The target was Mediator of RNA polymerase II transcription subunit 26 from Obtectomera.

Target sequence: MSNNAHELSNRLLNALDNNYNVVDMHTVNEIISVLERINITKELLETTRLGKHVNELRRKTTDPTLARRAKVLVKRWRDLVIPSVASPGHTGTMIN

Starting nanobody, numbered sequentially along the chain: QVQLVESGGGLVQAGDSLRLSCAASGRTSSIGAAAWFRQAPGKEREFVAAIRLSDGITYYADSVRGRFTISKDNAKNTVNLRMNSLKSEDTAIYYCAADGKAASEDSKFTWDYQYWGQGTQVTVSS

A model of the two together, with the target as the first chain:
Amino acid sequence: MSNNAHELSNRLLNALDNNYNVVDMHTVNEIISVLERINITKELLETTRLGKHVNELRRKTTDPTLARRAKVLVKRWRDLVIPSVASPGHTGTMIN
Amino acid sequence: QVQLVESGGGLVQAGDSLRLSCAASGRTSSIGAAAWFRQAPGKEREFVAAIRLSDGITYYADSVRGRFTISKDNAKNTVNLRMNSLKSEDTAIYYCAADGKAASEDSKFTWDYQYWGQGTQVTVSS
């Protein structure tokens, strides 16, 4: 309950200004680290709009490490919601 | 707030054409993007087409490119989807969606859109 996706989304947005500029880098990095480790559901991605929020962060940040982490995370989430026709079962076998 | 109402759905035969309309009301001057999504039975809601309202640039899913056309009618405050050469796999509930942020080639996910209509059924029989 207390560490659900909605709370993570709210904490992330509170660390950003209205234009997605980073206000609190420590909190942003902490939240991104949590998002990298959890298996968020398609339903929670839709209701929290985390896909939009993290992609806007990726586009706005001047920190290249943060931008790369955000890009990877957004791609992972997009792959969850797009029906896969051209790549059945090959993803995720290279690393980890 | 913005409210969206779809119309124009129905039962047609494969090869037929159909035109959907999405009427917008409320604070529509703040809207920068409109889109159509669809949801077939037992499947997830998927992107069909989007339009950037400022200049009319359009984006399409590969499965509908060349057959479907999204357009806007500023006088009626509507966004339309003309569907040609319909196939049985086009059978779905079609949803109109909108957002304040302008559309781009990345604007093809449900989380890109804040406002949603109730949907209109399109059924394509063989």

All structures and effects were computed rather than measured, with each effect resting on a prediction of the interface.

Round 1 combined F109→W and Y113→F in the nanobody's CDR3. F109 had packed against target R78, V81 and I82, while Y113 grazed target R49. The pair was a predicted loss for binding. The variant could not be placed reliably, so its contacts were unknown; the indole may have been too bulky at 109.

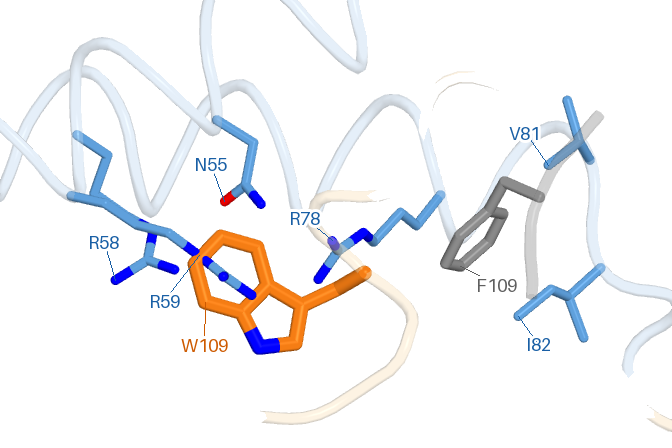
F109→W overlaid on the earlier pose near R78, V81 and I82, with the old side chain gray, the new one orange and target residues blue. Each close-up shows one of several predicted models, with close polar atoms joined by dashes; only those that persist from model to model count as bonds in the text.

Round 2 paired D99→N with F109→N, altering both the same aromatic contact and D99's salt bridges to target R49 and K52. Relative to the working design, still the starting sequence, this made a poorer predicted binder. No dependable pose emerged. Losing either the charge or the nonpolar ring could have been responsible.

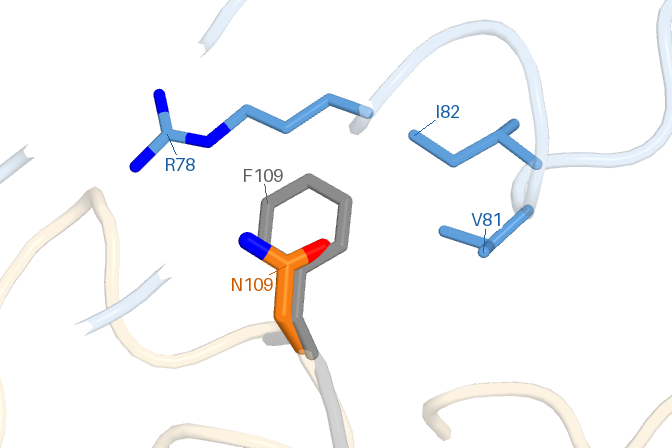
F109→N overlaid on the earlier pose near target R78, V81 and I82.

Round 3 introduced D99→E, K101→N and T110→N. Beside the D99 salt bridges, K101 had brushed target K52 and E56, and T110 had rested against target E46. The variant was predicted to bind more weakly. Its placement was uncertain, and keeping an acid at 99 was not enough in this combination.

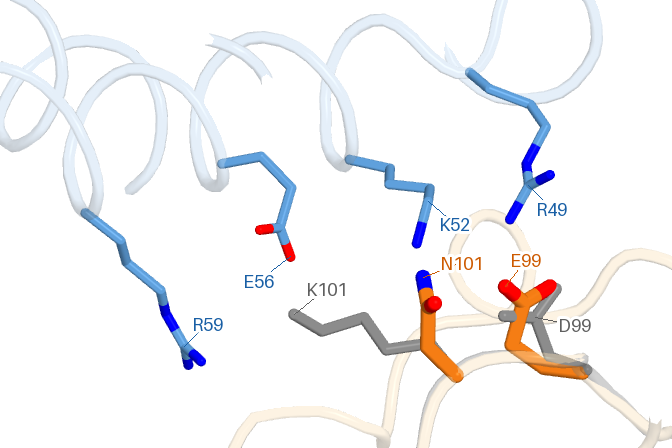
D99→E and K101→N overlaid on the earlier pose near target R49, K52 and E56.

Round 4 tested D106→N and D112→S. D106 had formed a salt bridge with target R59, and D112 lay at the edge of target R49. The nanobody was predicted to stick less tightly. Its contacts were unresolved, but removing two acids plausibly reduced attraction to this basic surface.

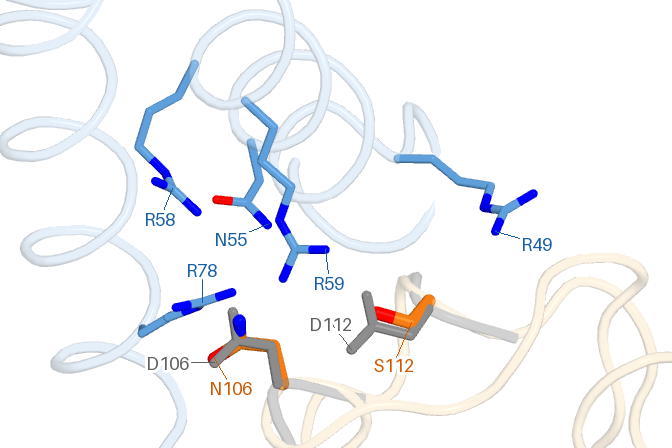
D106→N and D112→S overlaid on the earlier pose near target R49, R58 and R59.

Round 5 made D112→W alone, at that marginal contact with target R49. It was a predicted loss for binding. With no reliable pose, the cause could have been added bulk or lost charge; evidently a light contact did not make a position free to vary.

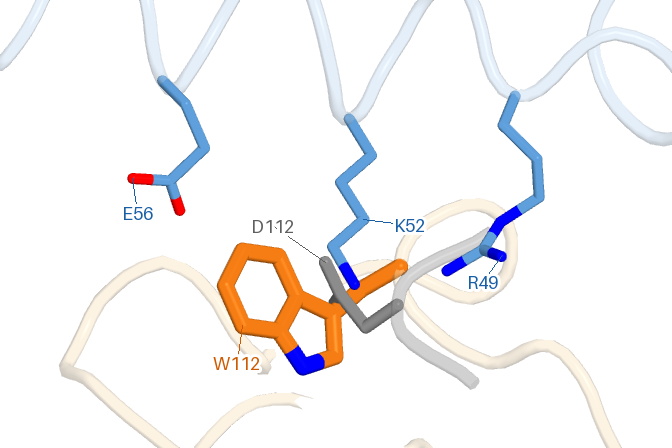
D112→W with target R49, K52 and E56.

Round 6 combined F109→Y, T110→E and D112→E, whose original residues touched the target's R78/V81/I82 patch, E46 and R49, respectively. Together they made a poorer predicted binder than the working design. No arrangement was well supported. Repulsion between the new E110 and target E46 was one possible cause.

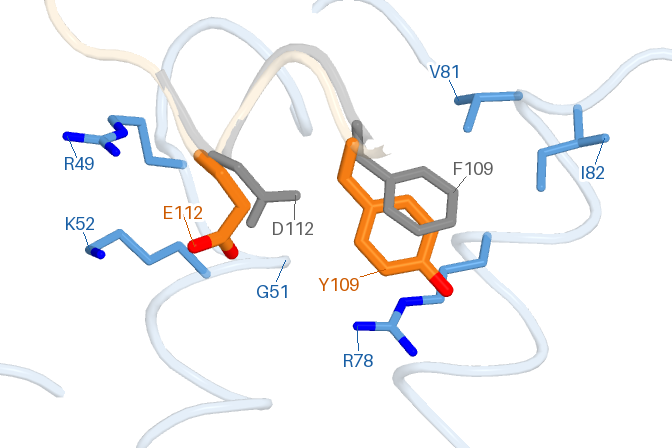
F109→Y and D112→E overlaid on the earlier pose near target R49, R78, V81 and I82.

In round 7, K101→W replaced the lysine that skimmed target K52 and E56. The variant and the working design were predicted to bind about equally. W101 packed against target Y20 and K52, but these contacts brought no clear benefit, and the mutation was not kept.

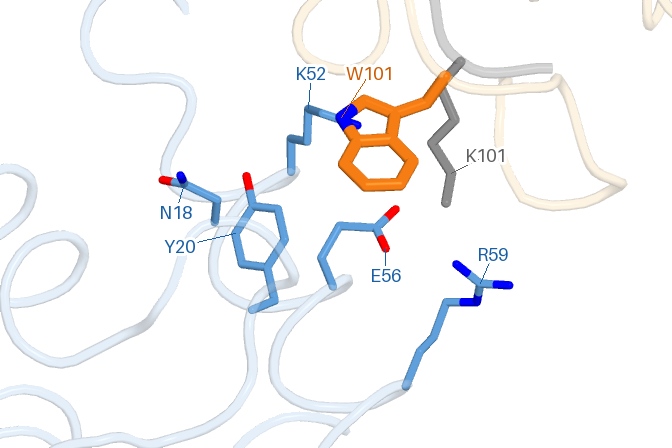
K101→W with target Y20, K52 and E56.

Round 8 introduced S104→T, F109→W and W111→F. S104 had grazed target R59, and F109 lay on its usual patch. W111 had packed among target L45, G51, K52, W77, R78 and V81, with a backbone hydrogen bond to R49. The nanobody was predicted to hold the target less tightly. The pose was indeterminate; phenylalanine may have underfilled the tryptophan's site, although F109→W had also featured in an earlier loss.

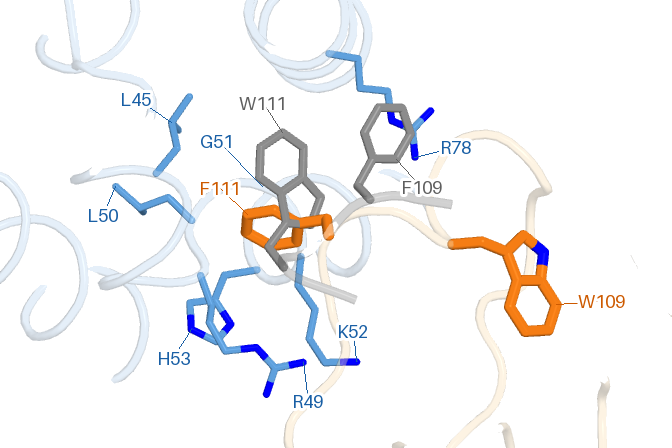
W111→F and F109→W overlaid on the earlier pose near target L45, G51, K52 and R78.

Round 9 paired D99→G, at the bridge to target R49 and K52, with Y113→K, at the fringe of R49. This was a predicted loss for binding. No convincing complex formed in the model, perhaps because an acid was removed and a positive charge added near basic residues.

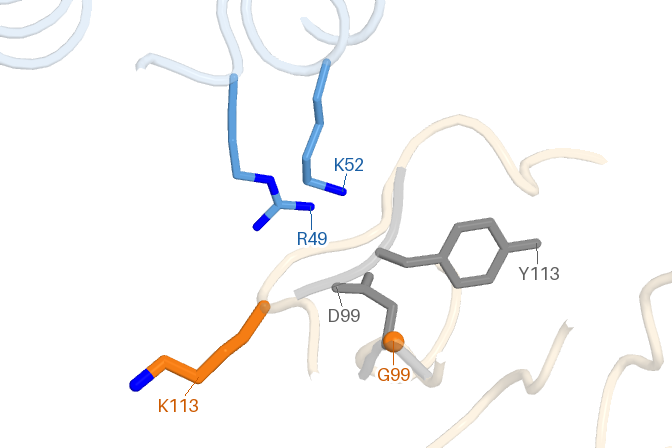
D99→G and Y113→K overlaid on the earlier pose near target R49 and K52.

Round 10 combined A103→V, at a CDR3 position without steady target contact, and F109→Y, on target R78, V81 and I82. The pair made a better predicted binder and was carried forward. Y109 kept the same partners and V103 still had no stable contact. The pose shifted, however, bringing nanobody D106 against target R78 and W111 against target E46. Valine may have shaped the loop, or tyrosine may have suited the partly polar patch, but their effects were not separated.

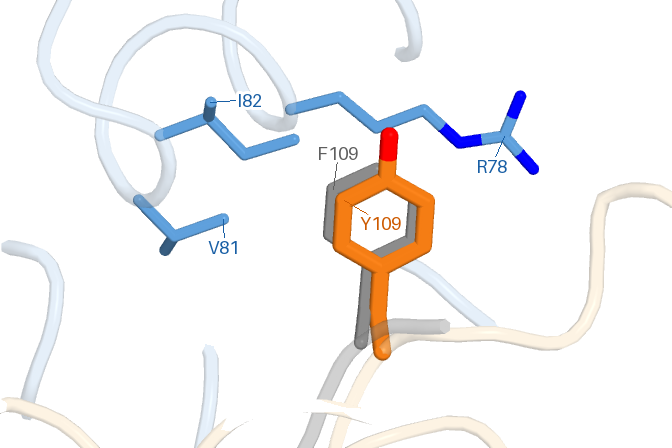
F109→Y with target R78, V81 and I82.

Round 11 tested D106→S and D112→S. In the new working design, D106 formed salt bridges with target R58 and R78, and D112 made a backbone hydrogen bond to target R49. The variant was predicted to bind far more weakly. It lacked a trustworthy pose, again suggesting that one or both acids mattered.

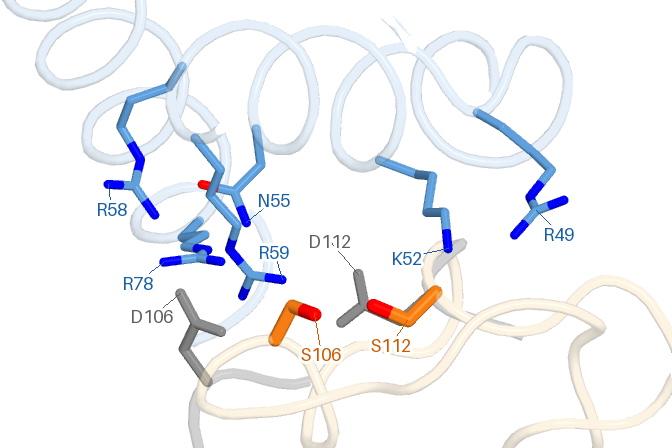
D106→S and D112→S overlaid on the earlier pose near target R49, R58 and R78.

Round 12 applied S104→Q, D106→G and Y109→F to residues that respectively brushed target R59, bridged R58 and R78, and covered the R78/V81/I82 patch. The nanobody was predicted to stick far less tightly. New contacts could not be assigned. Glycine necessarily gave up the salt bridges, though the other mutations may have contributed.

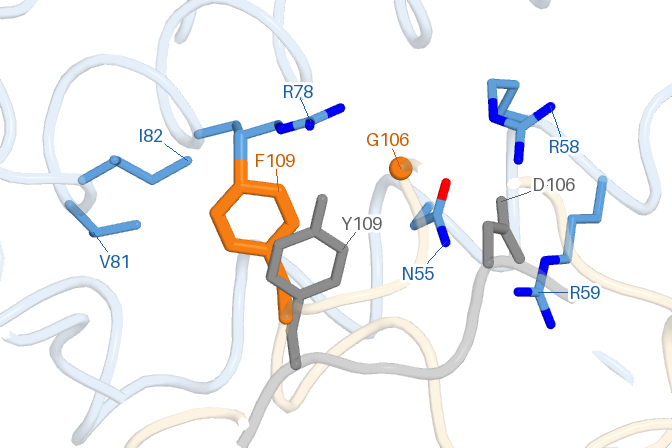
Y109→F and D106→G with target R58, R78, V81 and I82.

Round 13 made K101→F, where the lysine now lightly touched target N18 and K52. It was a predicted loss for binding. The pose moved and F101 packed only against target K52, perhaps too little surface to repay placing a nonpolar ring there.

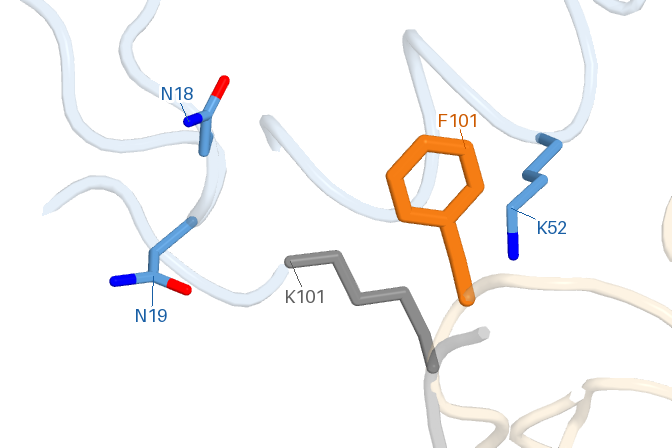
K101→F with target N18, N19 and K52.

In round 14, D99→Y replaced the acid bridging target R49 and K52. Relative to the working design, it made a much poorer predicted binder. No pose was credible. This single mutation supported the inference, consistent with every earlier substitution at 99, that a short acid suited the two basic partners.

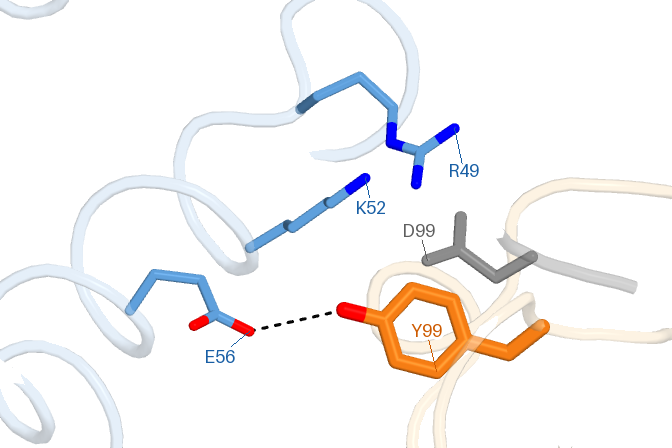
D99→Y with target R49, K52 and E56.

Round 15 tested T110→K, where threonine had hydrogen-bonded to target E46. The variant was predicted to bind more tightly and became the working design. K110 packed against E46 and formed a salt bridge with it, while a shift in pose separated nanobody W111 from that residue. Charge pairing was the likely benefit, in keeping with the earlier losses involving asparagine or glutamate at 110.

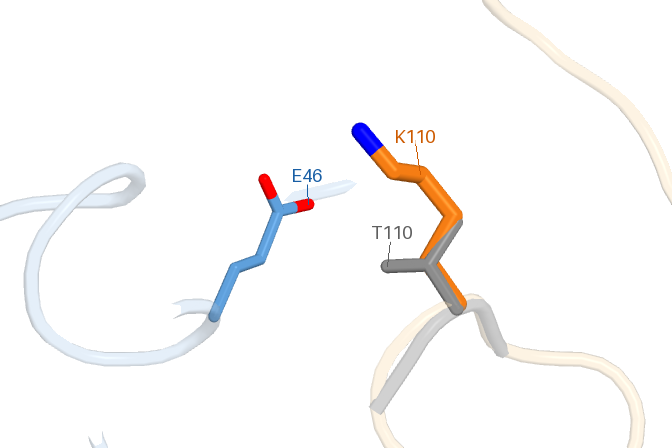
T110→K with target E46.

Round 16 combined K101→A, K110→I and Q114→W. K101 now hydrogen-bonded to the backbone of target N18 and lay against K52, K110 paired with target E46, and Q114 grazed target R49. The nanobody was predicted to stick much less tightly. Its position was unresolved; neither alanine nor isoleucine could have maintained the lysines' polar contacts, which may explain the loss.

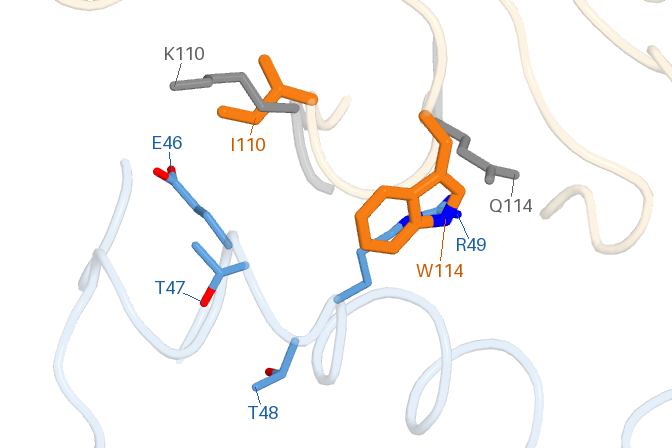
Q114→W and K110→I overlaid on the earlier pose near target E46 and R49.

Round 17 introduced A33→G in CDR1 with A102→P and D106→E in CDR3. A33 had no steady target contact, A102 brushed target K52, and D106 hydrogen-bonded to target N55 and bridged R58 and R78. The set was a predicted gain for binding and was retained. E106 kept N55 and bridged R58 and R59, whereas G33 and P102 made no stable contact. The acid's longer reach or a change in loop flexibility could have helped.

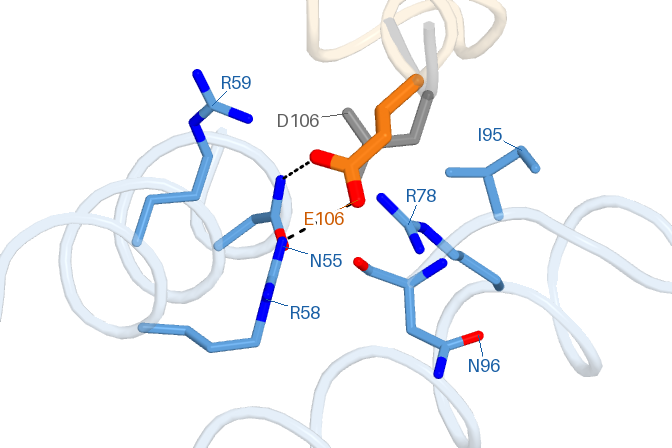
D106→E with target N55, R58, R59 and R78.

Round 18 made two reversions: E106→D, at the contact with target N55, R58 and R59, and Y109→F, on target R78, V81 and I82. They made a far poorer predicted binder than the working design. The pose became unreliable. Both residues had been tolerated at the start, suggesting that the altered loop now depended on the longer acid, the tyrosine hydroxyl, or both.

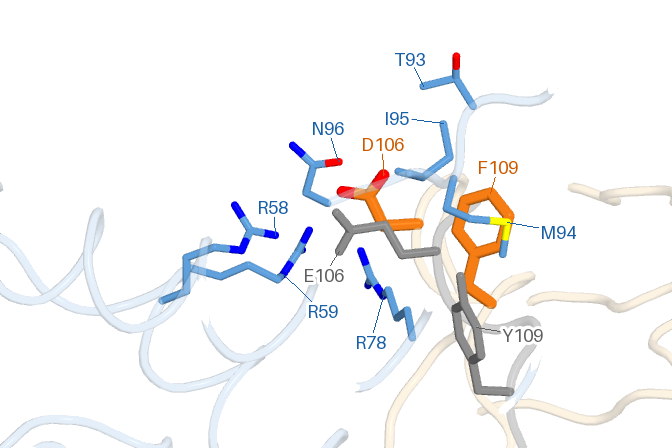
E106→D and Y109→F overlaid on the earlier pose near target R58, R59 and R78.

Round 19 revisited K101→F, replacing a lysine that hydrogen-bonded to the target's N18 backbone and packed against K52. The variant was predicted to bind more tightly and was kept. F101 now reached target Y20 as well as K52. The intervening mutations may have positioned the ring better than in round 13. Tryptophan had touched both residues without benefit in round 7, so those contacts alone did not explain the gain.

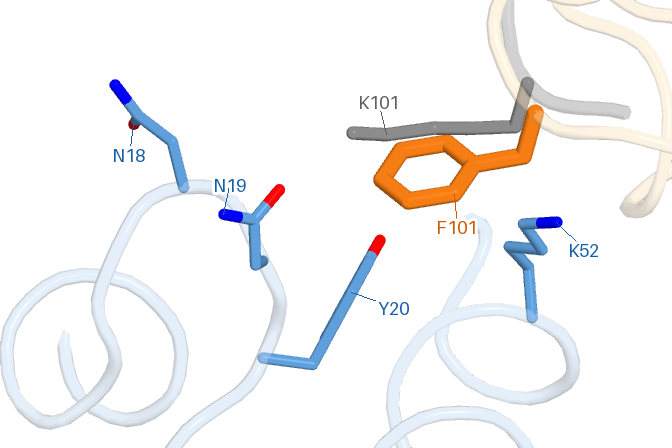
K101→F with target N18, Y20 and K52.

This variant was the best overall, with a confidently modelled interface and far better predicted binding than the start. It carried A33→G, K101→F, A102→P, A103→V, D106→E, F109→Y and T110→K.

Final sequence: QVQLVESGGGLVQAGDSLRLSCAASGRTSSIGGAAWFRQAPGKEREFVAAIRLSDGITYYADSVRGRFTISKDNAKNTVNLRMNSLKSEDTAIYYCAADGFPVSEESKYKWDYQYWGQGTQVTVSS

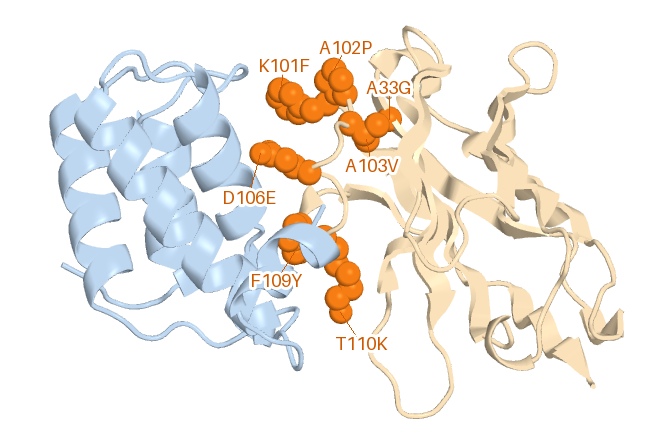
The final complex, with the target pale blue, the nanobody pale orange and side chains differing from the start as orange spheres.

The predictions favored a CDR3 with aromatic anchors surrounded by complementary charges. Nanobody W111 sat among target L45, R49, G51, K52, W77, R78 and V81, and Y109 covered R78, V81 and I82. The basic surface favored aspartate at 99 for target R49 and K52, and glutamate at 106 for N55, R58 and, in the final model, R78. Target E46 favored lysine at 110. Nanobody D112 added a backbone hydrogen bond to target R49, and framework E44 paired with target K42. Phenylalanine at 101, against target Y20 and K52, was favored only in the later loop context.

The predictions argued against replacing D99 or D112, neutralizing position 106, placing an acid at 110, shrinking W111, or putting tryptophan or asparagine at 109. Of these, only D99→Y and D112→W were tested alone, so the other cautions remained inferences from combined mutations.